Substitutions in a minibinder against a Pseudonocardiaceae antibiotic biosynthesis monooxygenase

The binder covered a helical stretch and the adjoining loops on the surface of its target, an antibiotic biosynthesis monooxygenase from Pseudonocardiaceae. It was a helical minibinder of 83 residues.

Target sequence: MSVLVVQFRVDPADVAQVQAALTAMCEALAVEQPAGTRFAACKLADGVSFLNILQLDEGAPNPLPEIPAAREFQQRMIACALGDEPPTAAPVTVVGSYGLLEEVPAR

Starting binder sequence: NEVKKKIRLFKRLLKLLEKAAEEGYYSKKYAKFMGDEEFAELSKPEGLTKEEREKVVKKSKEDIAFFKKALKEQEKKLKELEQ

The two are predicted to dock like this:
């Protein structure tokens, strides 16, 4: 299992378009249902920051590069994110979990 | 100034993407900049198939079109702020 996390902040004027792009991406994921993939996009309490979590089963490829709505979100995130550098997804170590970020049982 | 930061960022991205569109693989600088393992693998030209190279070119051209428009919008915004 691997987990990638990206966090970024946008100008308040850009929140709606970023949220819309994330919604479209999640809808595309629900249609595609890529194997071994789980995803969540969260807006933080400040209303302008986003935290996205991608969970991949061991050996599962990252499907996002092949999904047009995910590509469009990436473009929008880079264009709208504040700061000196583009936001990048980074691997994280799951220190512990309950009901989230757990290995998916075989069906 | 965030507008100026975005202008510098987009110009750098466009330079790297135009090179990728020309060569059919991502530069090491671009792969490090994006931080995704997929880009790192697609920056190793010796192992890329023709199909993989064509995908890099296509995706790079799509990104170039997007960021050229985004850059123009930021340059207009900067000009308005400096009046």
């Amino acid at each position: 299992m691997s987990v990638l996390v990206v966090q970024f902040r946008v100008d308040p004027a850009d929140v709606a378009q970023v949220q819309a792009a994330l919604t479209a991406m999640c809808e595309a994921l629900a249609v595609e249902q890529p194997a071994g993939t789980r995803f969540a996009a969260c807006k933080l309490a400040d209303g302008v920051s986003f935290l996205n979590i991608l969970q991949l089963d061991e050996g599962a490829p990252n499907p996002l590069p092949e999904i047009p709505a995910a590509r469009e979100f990436q473009q929008r995130m880079i264009a709208c994110a504040l700061g000196d550098e583009p936001p990048t997804a980074a691997p994280v170590t799951v220190v512990g979990s309950y009901g989230l970020l757990e290995e998916v049982p075989a069906r | 100034n965030e507008v100026k930061k975005k202008i510098r960022l987009f110009k750098r991205l466009l330079k790297l993407l135009e090179k990728a569109a020309e060569e059919g693989y991502y530069s090491k600088k671009y792969a490090k900049f994006m931080g995704d393992e997929e880009f790192a693998e697609l920056s190793k030209p010796e192992g890329l198939t023709k199909e993989e190279r064509e995908k890099v070119v296509k995706k790079s051209k799509e990104d170039i079109a997007f960021f050229k428009k985004a850059l123009k919008e930021q340059e207009k915004k900067l000009k308005e702020l400096e009046q």

Target residues P65, E66 and R71 formed a largely charged end of the site, facing binder helices 3 and 4. In the helical middle, target Q74, Q75, R76, I78 and A79 lay under binder F10, M34, F66 and F67. At the other end, a target loop carrying L82, D84 and P86 met binder helices 1 and 2. All structures and binding effects were computed, and none was measured experimentally. Each mutant was made from, and compared with, the best design at that point, called the baseline.

1. L13V with F67H gave a much poorer predicted binder. In the baseline, binder F67 in helix 4 rested against target I78, which L13 in helix 1 only grazed. The mutant could not be placed reliably on the target. A polar histidine may cover isoleucine less well than phenylalanine does, but the two substitutions were not separated.

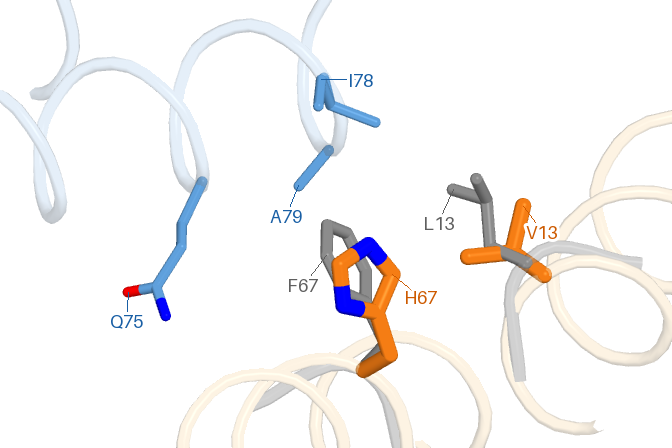
F67H and L13V laid onto the baseline pose near target Q75, I78 and A79, with old side chains in gray, new ones in orange and target residues in blue. In every panel, a dashed line is a polar contact in that particular model; a bond that most other predictions lack is treated as absent in the text.

2. Predicted affinity fell sharply with F10L, K59R, E62R and F67L. Binder F10 and F67 had covered target A79 and I78, respectively. Binder K59 had engaged target P65, E66 and R71, while E62 lay at the edge of target R71. No dependable pose emerged. Smaller hydrophobic side chains and added positive charge near target R71 were both plausible causes.

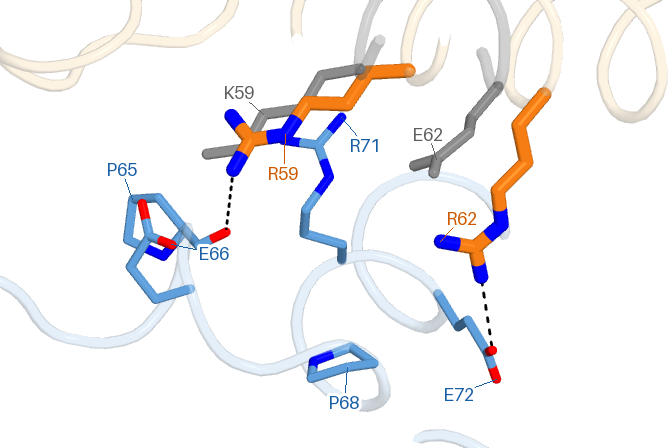
K59R and E62R, shown with target P65, E66, R71 and E72.

3. The F10L, F67W mutant underperformed badly in silico. It altered the binder rings lying on target A79 and I78, and its binding geometry was left uncertain. Both replacements were hydrophobic, suggesting that shape mattered as well as nonpolar character at one or both positions.

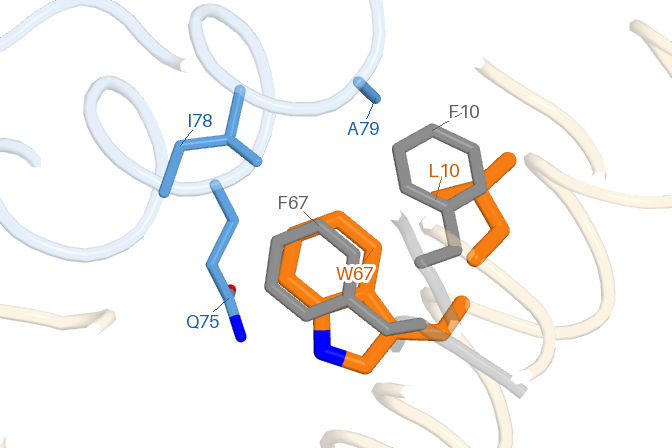
F67W and F10L beside target Q75, I78 and A79.

4. Combining L13R and E38D was predicted to be strongly deleterious. Binder L13 had lightly touched target I78, and E38 in helix 3 had leaned on target P65 near the like-charged E66. The new contacts could not be assigned with confidence. Arginine may have brought an unwelcome charge to a nonpolar patch, while aspartate shortened position 38 without removing its negative charge.

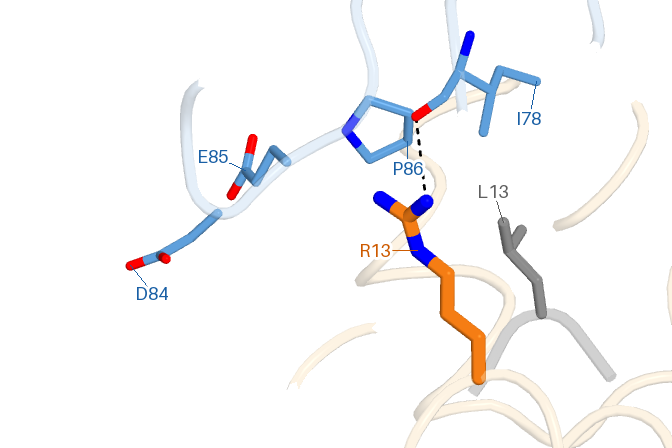
L13R with target I78, D84, E85 and P86.

5. E38R with K59W gave a much better predicted binder, which became the baseline. Binder R38 stayed against target P65 and formed a salt bridge with E66, turning a likely repulsion into an attraction. In helix 4, W59 gave up the lysine's hydrogen bonds and salt bridge but spread its broad ring over target P65, E66 and R71. Binder K55 gained packing against target E66, while binder D63 lost its salt bridge to target R71. Better charge pairing, aromatic packing or both could explain the gain.

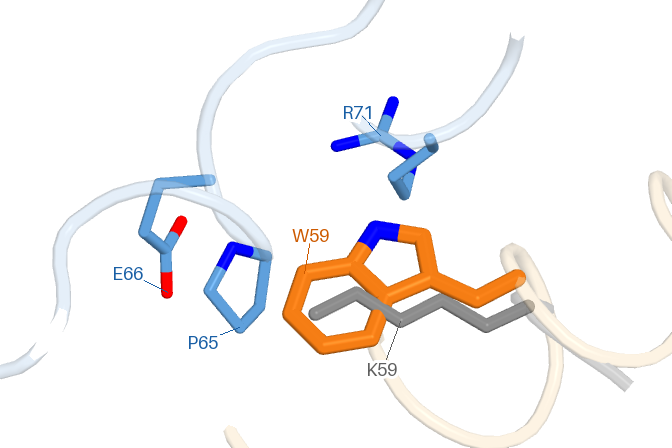
K59W against target P65, E66 and R71.

6. With G35L and F66S, the modelled interaction became far weaker. Binder F66 had stretched across target Q75, R76 and A79, whereas serine offered only a hydrogen bond to Q75. In a binder loop, L35 settled against target T88, which glycine had scarcely reached. Binder K6 gained backbone hydrogen bonds, but packing contacts with target E66, L82 and P86 were lost elsewhere. Removal of the ring was a likely cause, although replacing a flexible glycine could also have strained the loop.

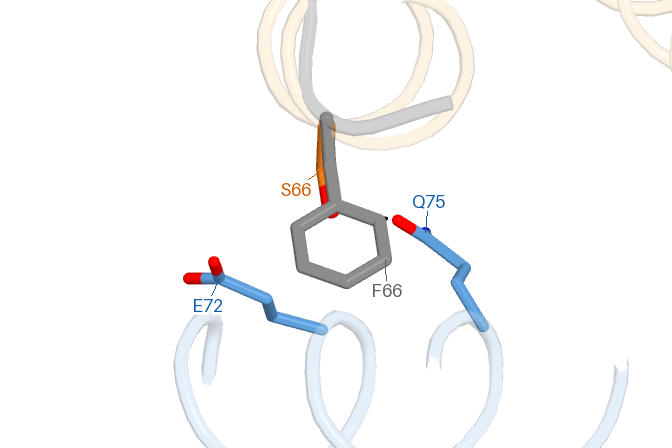
F66S near target E72 and Q75, with the baseline binder laid onto the mutant's pose.

7. K6V, F10V, D36I and F39Y together lowered predicted affinity greatly. Binder V6 lay against target A79 but lacked the lysine's hydrogen bond to its backbone, and V10 lost the phenylalanine's contact with that residue. Binder I36 and Y39, at previously marginal positions, both reached target P65. These and other new contacts apparently could not offset the changes in helix 1.

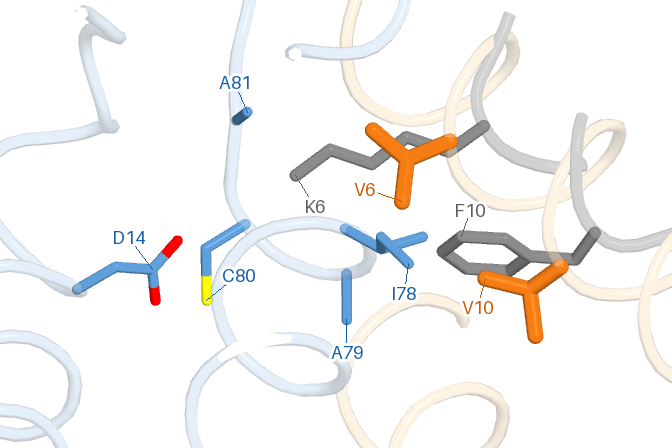
K6V and F10V with target D14, I78, A79 and C80.

8. The K5Y, K6V mutant was a far poorer predicted binder. It removed the salt bridge from binder K5 to target D84 and the hydrogen bond from binder K6 to the backbone of target A79, and no trustworthy pose was obtained. The lysines may have anchored helix 1 through their amino groups, which neither replacement side chain carries.

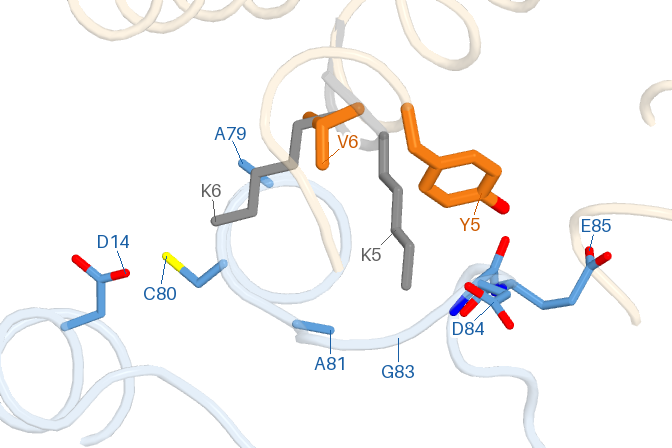
K6V and K5Y laid onto the baseline pose near target D14, A79 and D84.

9. E62L and F66S made the modelled interaction much weaker. In the baseline, binder E62 paired with target R71, and binder F66 covered target Q75, R76 and A79. The mutant's placement was unresolved. As F66S also occurred in mutant 6, the result strengthened the case for the ring, though the lost charge pair may have contributed.

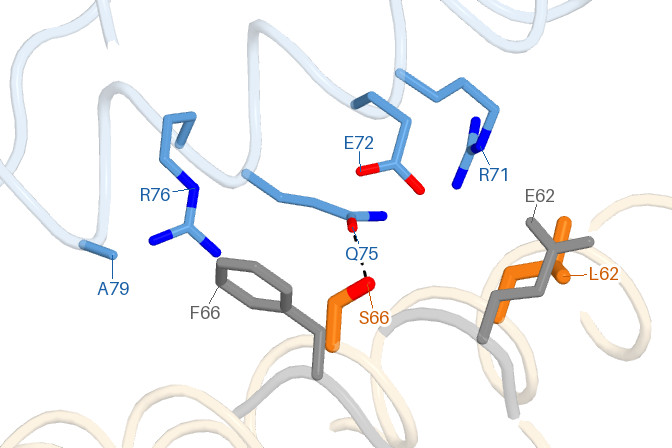
F66S and E62L alongside target R71, Q75, R76 and A79.

10. The set L9M, F33K, W59K and F67W was predicted to be highly deleterious. Binder M9 extended the leucine's contact with target P86 to I78 and E85, and binder W67 reached target A79 as well as I78. However, binder K33 exchanged packing on target P86 for a salt bridge with E85. Binder K59 kept only its contact with target R71, now a like-charged neighbour, and the salt bridges from binder K55 and E62 disappeared. The lost aromatic packing and charge pairs probably outweighed the additions.

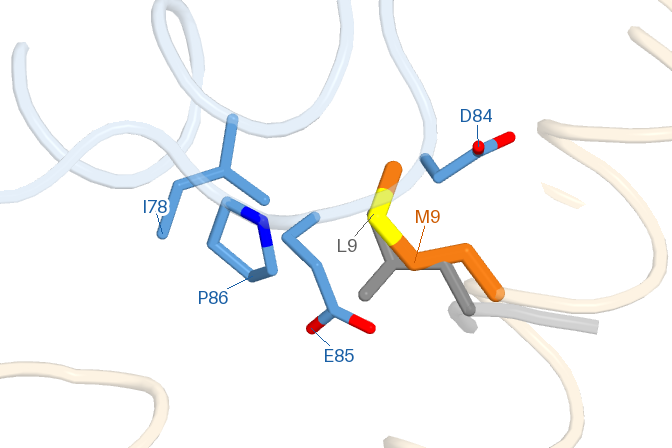
L9M next to target I78, D84, E85 and P86.

11. Predicted affinity dropped steeply with K5E, K6A, L9S and K55E. Binder K5 and K55 had paired with target D84 and E66, so glutamates there would be expected to repel those partners. The other substitutions removed the side chains that bonded to the backbone of target A79 and rested on P86. Without a reliable pose, these explanations remained tentative.

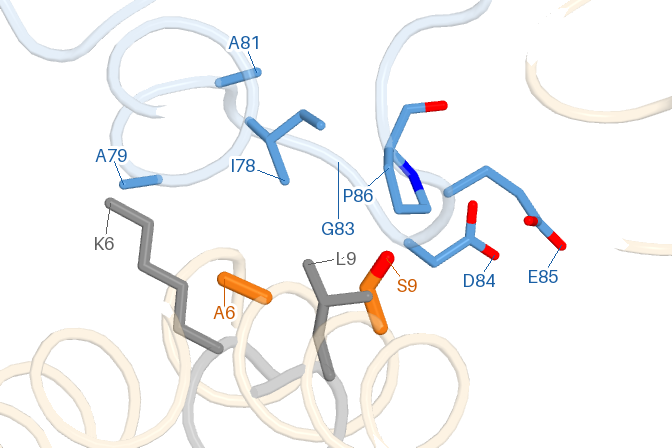
K6A and L9S with target I78, A79, D84 and P86.

12. F66Y with F67H underperformed by a wide margin in silico. The two binder phenylalanines had together covered target Q75, R76, I78 and A79, and the mutant had no well-defined position on the target. Both replacements kept a ring but added polarity, so aromatic character alone seemed insufficient for this pair.

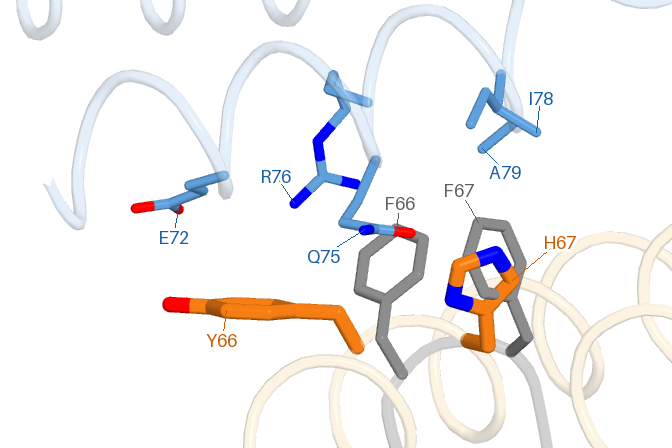
F66Y and F67H near target Q75, R76, I78 and A79.

13. E2K with F39L was predicted to be roughly neutral, and the baseline was kept. Binder K2 formed a salt bridge with target D11 in place of the glutamate's packing against L82. Binder L39 lost the phenylalanine's faint contact with target Q74. Both positions appeared tolerant, although opposing effects could have cancelled.

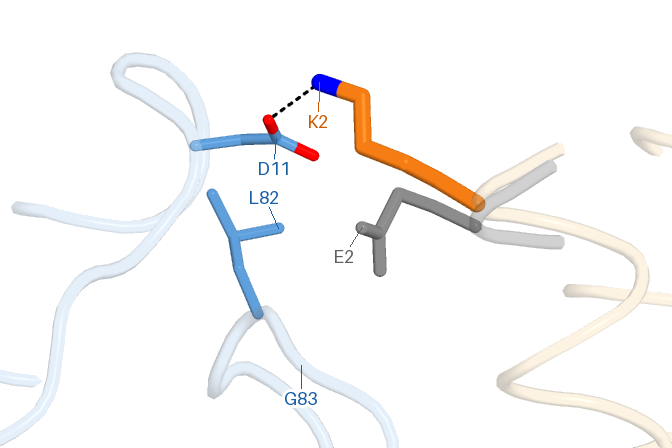
E2K with target D11, L82 and G83.

14. K5N and F66H produced a much poorer predicted binder. The short, uncharged binder N5 only skimmed target G83 and D84, and the salt bridge was gone. Binder H66 touched target Q75 and hydrogen-bonded to its backbone but no longer covered R76 or A79. As in mutant 6, a hydrogen bond seemed a poor exchange for broad packing, though K5N may have shared responsibility.

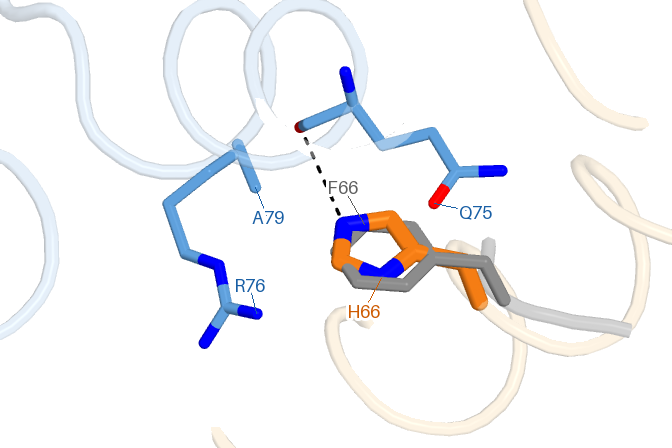
F66H beside target Q75, R76 and A79.

15. Predicted affinity rose with E2M, K29E, E37D and F39Y, and this mutant became the baseline. Binder M2 kept the contact with target L82, offering that leucine a nonpolar partner in place of a charged one. Binder Y39 rested on target P65, whereas phenylalanine had merely brushed Q74. Binder positions 29 and 37 had no persistent target contact before or after, so contacts could not explain any effect of theirs. No substitution was isolated, and F39Y had also been present in the unfavorable mutant 7.

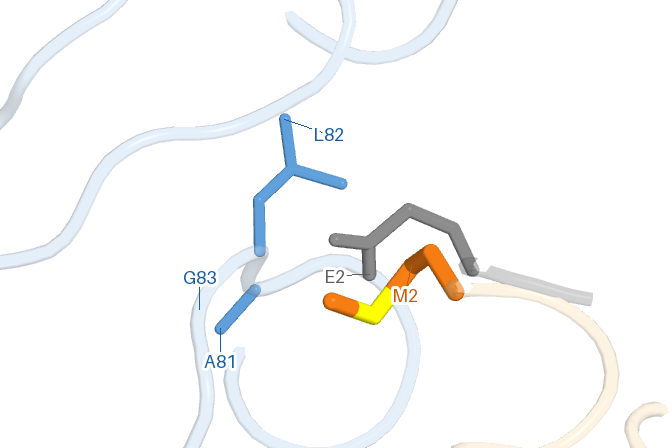
E2M next to target A81, L82 and G83.

16. With K6L, F33I, M34L and E62Q, the modelled interaction weakened greatly. Binder L6 lost the hydrogen bond to the backbone of target A79, and binder Q62 lost the salt bridge to target R71. In helix 2, I33 stayed on target P86 and gained a backbone hydrogen bond to T88 but no longer reached I78. Binder L34 preserved the contact with target Q74, making the other three substitutions the likelier causes.

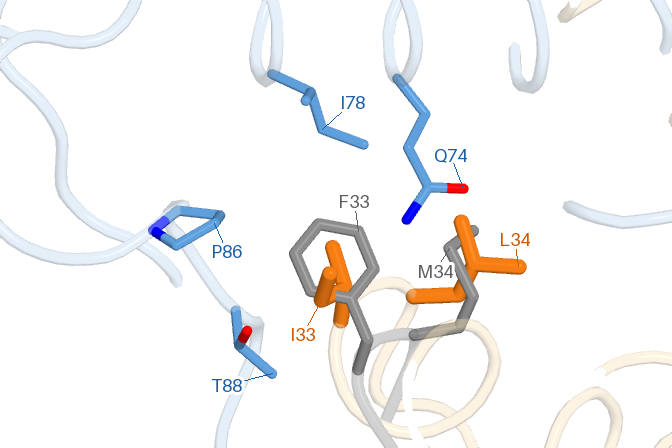
F33I and M34L with target Q74, I78, P86 and T88.

17. The pair K6F and F67V was predicted to be strongly deleterious. Binder F6 lay over target A79 and C80 without the lysine's hydrogen bond, and the smaller V67 left target I78, only glancing off Q75. The binder shifted, making new contacts along helix 1 but losing those of binder K5 with target D84 and binder L9 with target P86. The new packing apparently did not compensate for the arrangement it displaced.

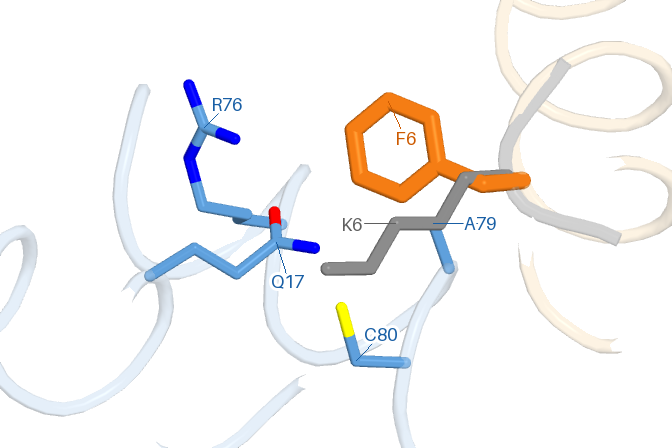
K6F near target Q17, R76, A79 and C80, with the baseline binder laid onto the mutant's pose.

18. The K5L, M34A mutant underperformed in silico. Binder L5 retained only a slight contact with target D84 where lysine had formed a salt bridge, and A34 hardly reached target Q74, on which methionine had rested. Binder D36 and F67 gained packing against target N62 and Q75, respectively. These gains may have softened the loss, which was smaller than in the other mutants that replaced K5.

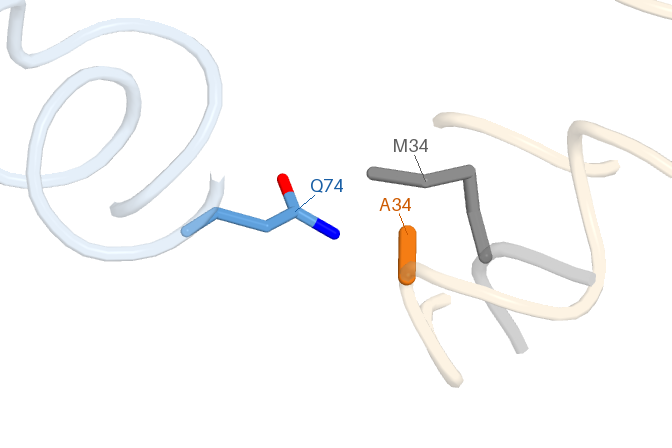
M34A with target Q74.

The best design overall was mutant 15, a far better predicted binder than the starting design, with a confidently modelled interface. It carried E38R and K59W from mutant 5, together with E2M, K29E, E37D and F39Y.

Final binder sequence: NMVKKKIRLFKRLLKLLEKAAEEGYYSKEYAKFMGDDRYAELSKPEGLTKEEREKVVKWSKEDIAFFKKALKEQEKKLKELEQ

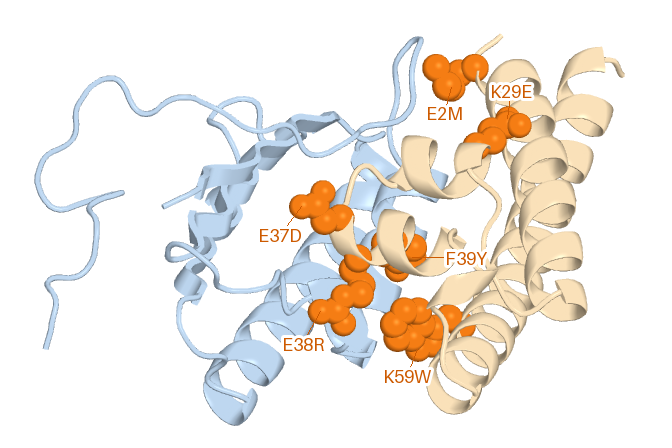
The final complex, with the target in pale blue, the binder in pale orange and side chains that differ from the start as orange spheres.

Every mutant combined substitutions, so preferences at single positions were inferred. Around target P65, E66 and R71, the predictions favored complementary charges with aromatic packing: binder R38 and K55 opposite target E66, binder E62 opposite target R71, and binder W59 and Y39 against target P65. Over the central target helix, they favored phenylalanines at binder positions 10, 66 and 67, with M34 reaching target Q74. Along the target loop, they favored nonpolar side chains, with binder M2 on target L82 and binder L9 and F33 on target P86. Lysines were preferred at binder positions 5 and 6, for target D84 and the backbone of A79.

The predictions argued against placing like charges beside target E66, R71 or D84, and against trading those two lysines for uncharged side chains. They also disfavored changing the central phenylalanines, since every mutant that made one of them smaller, larger or more polar was a much poorer predicted binder.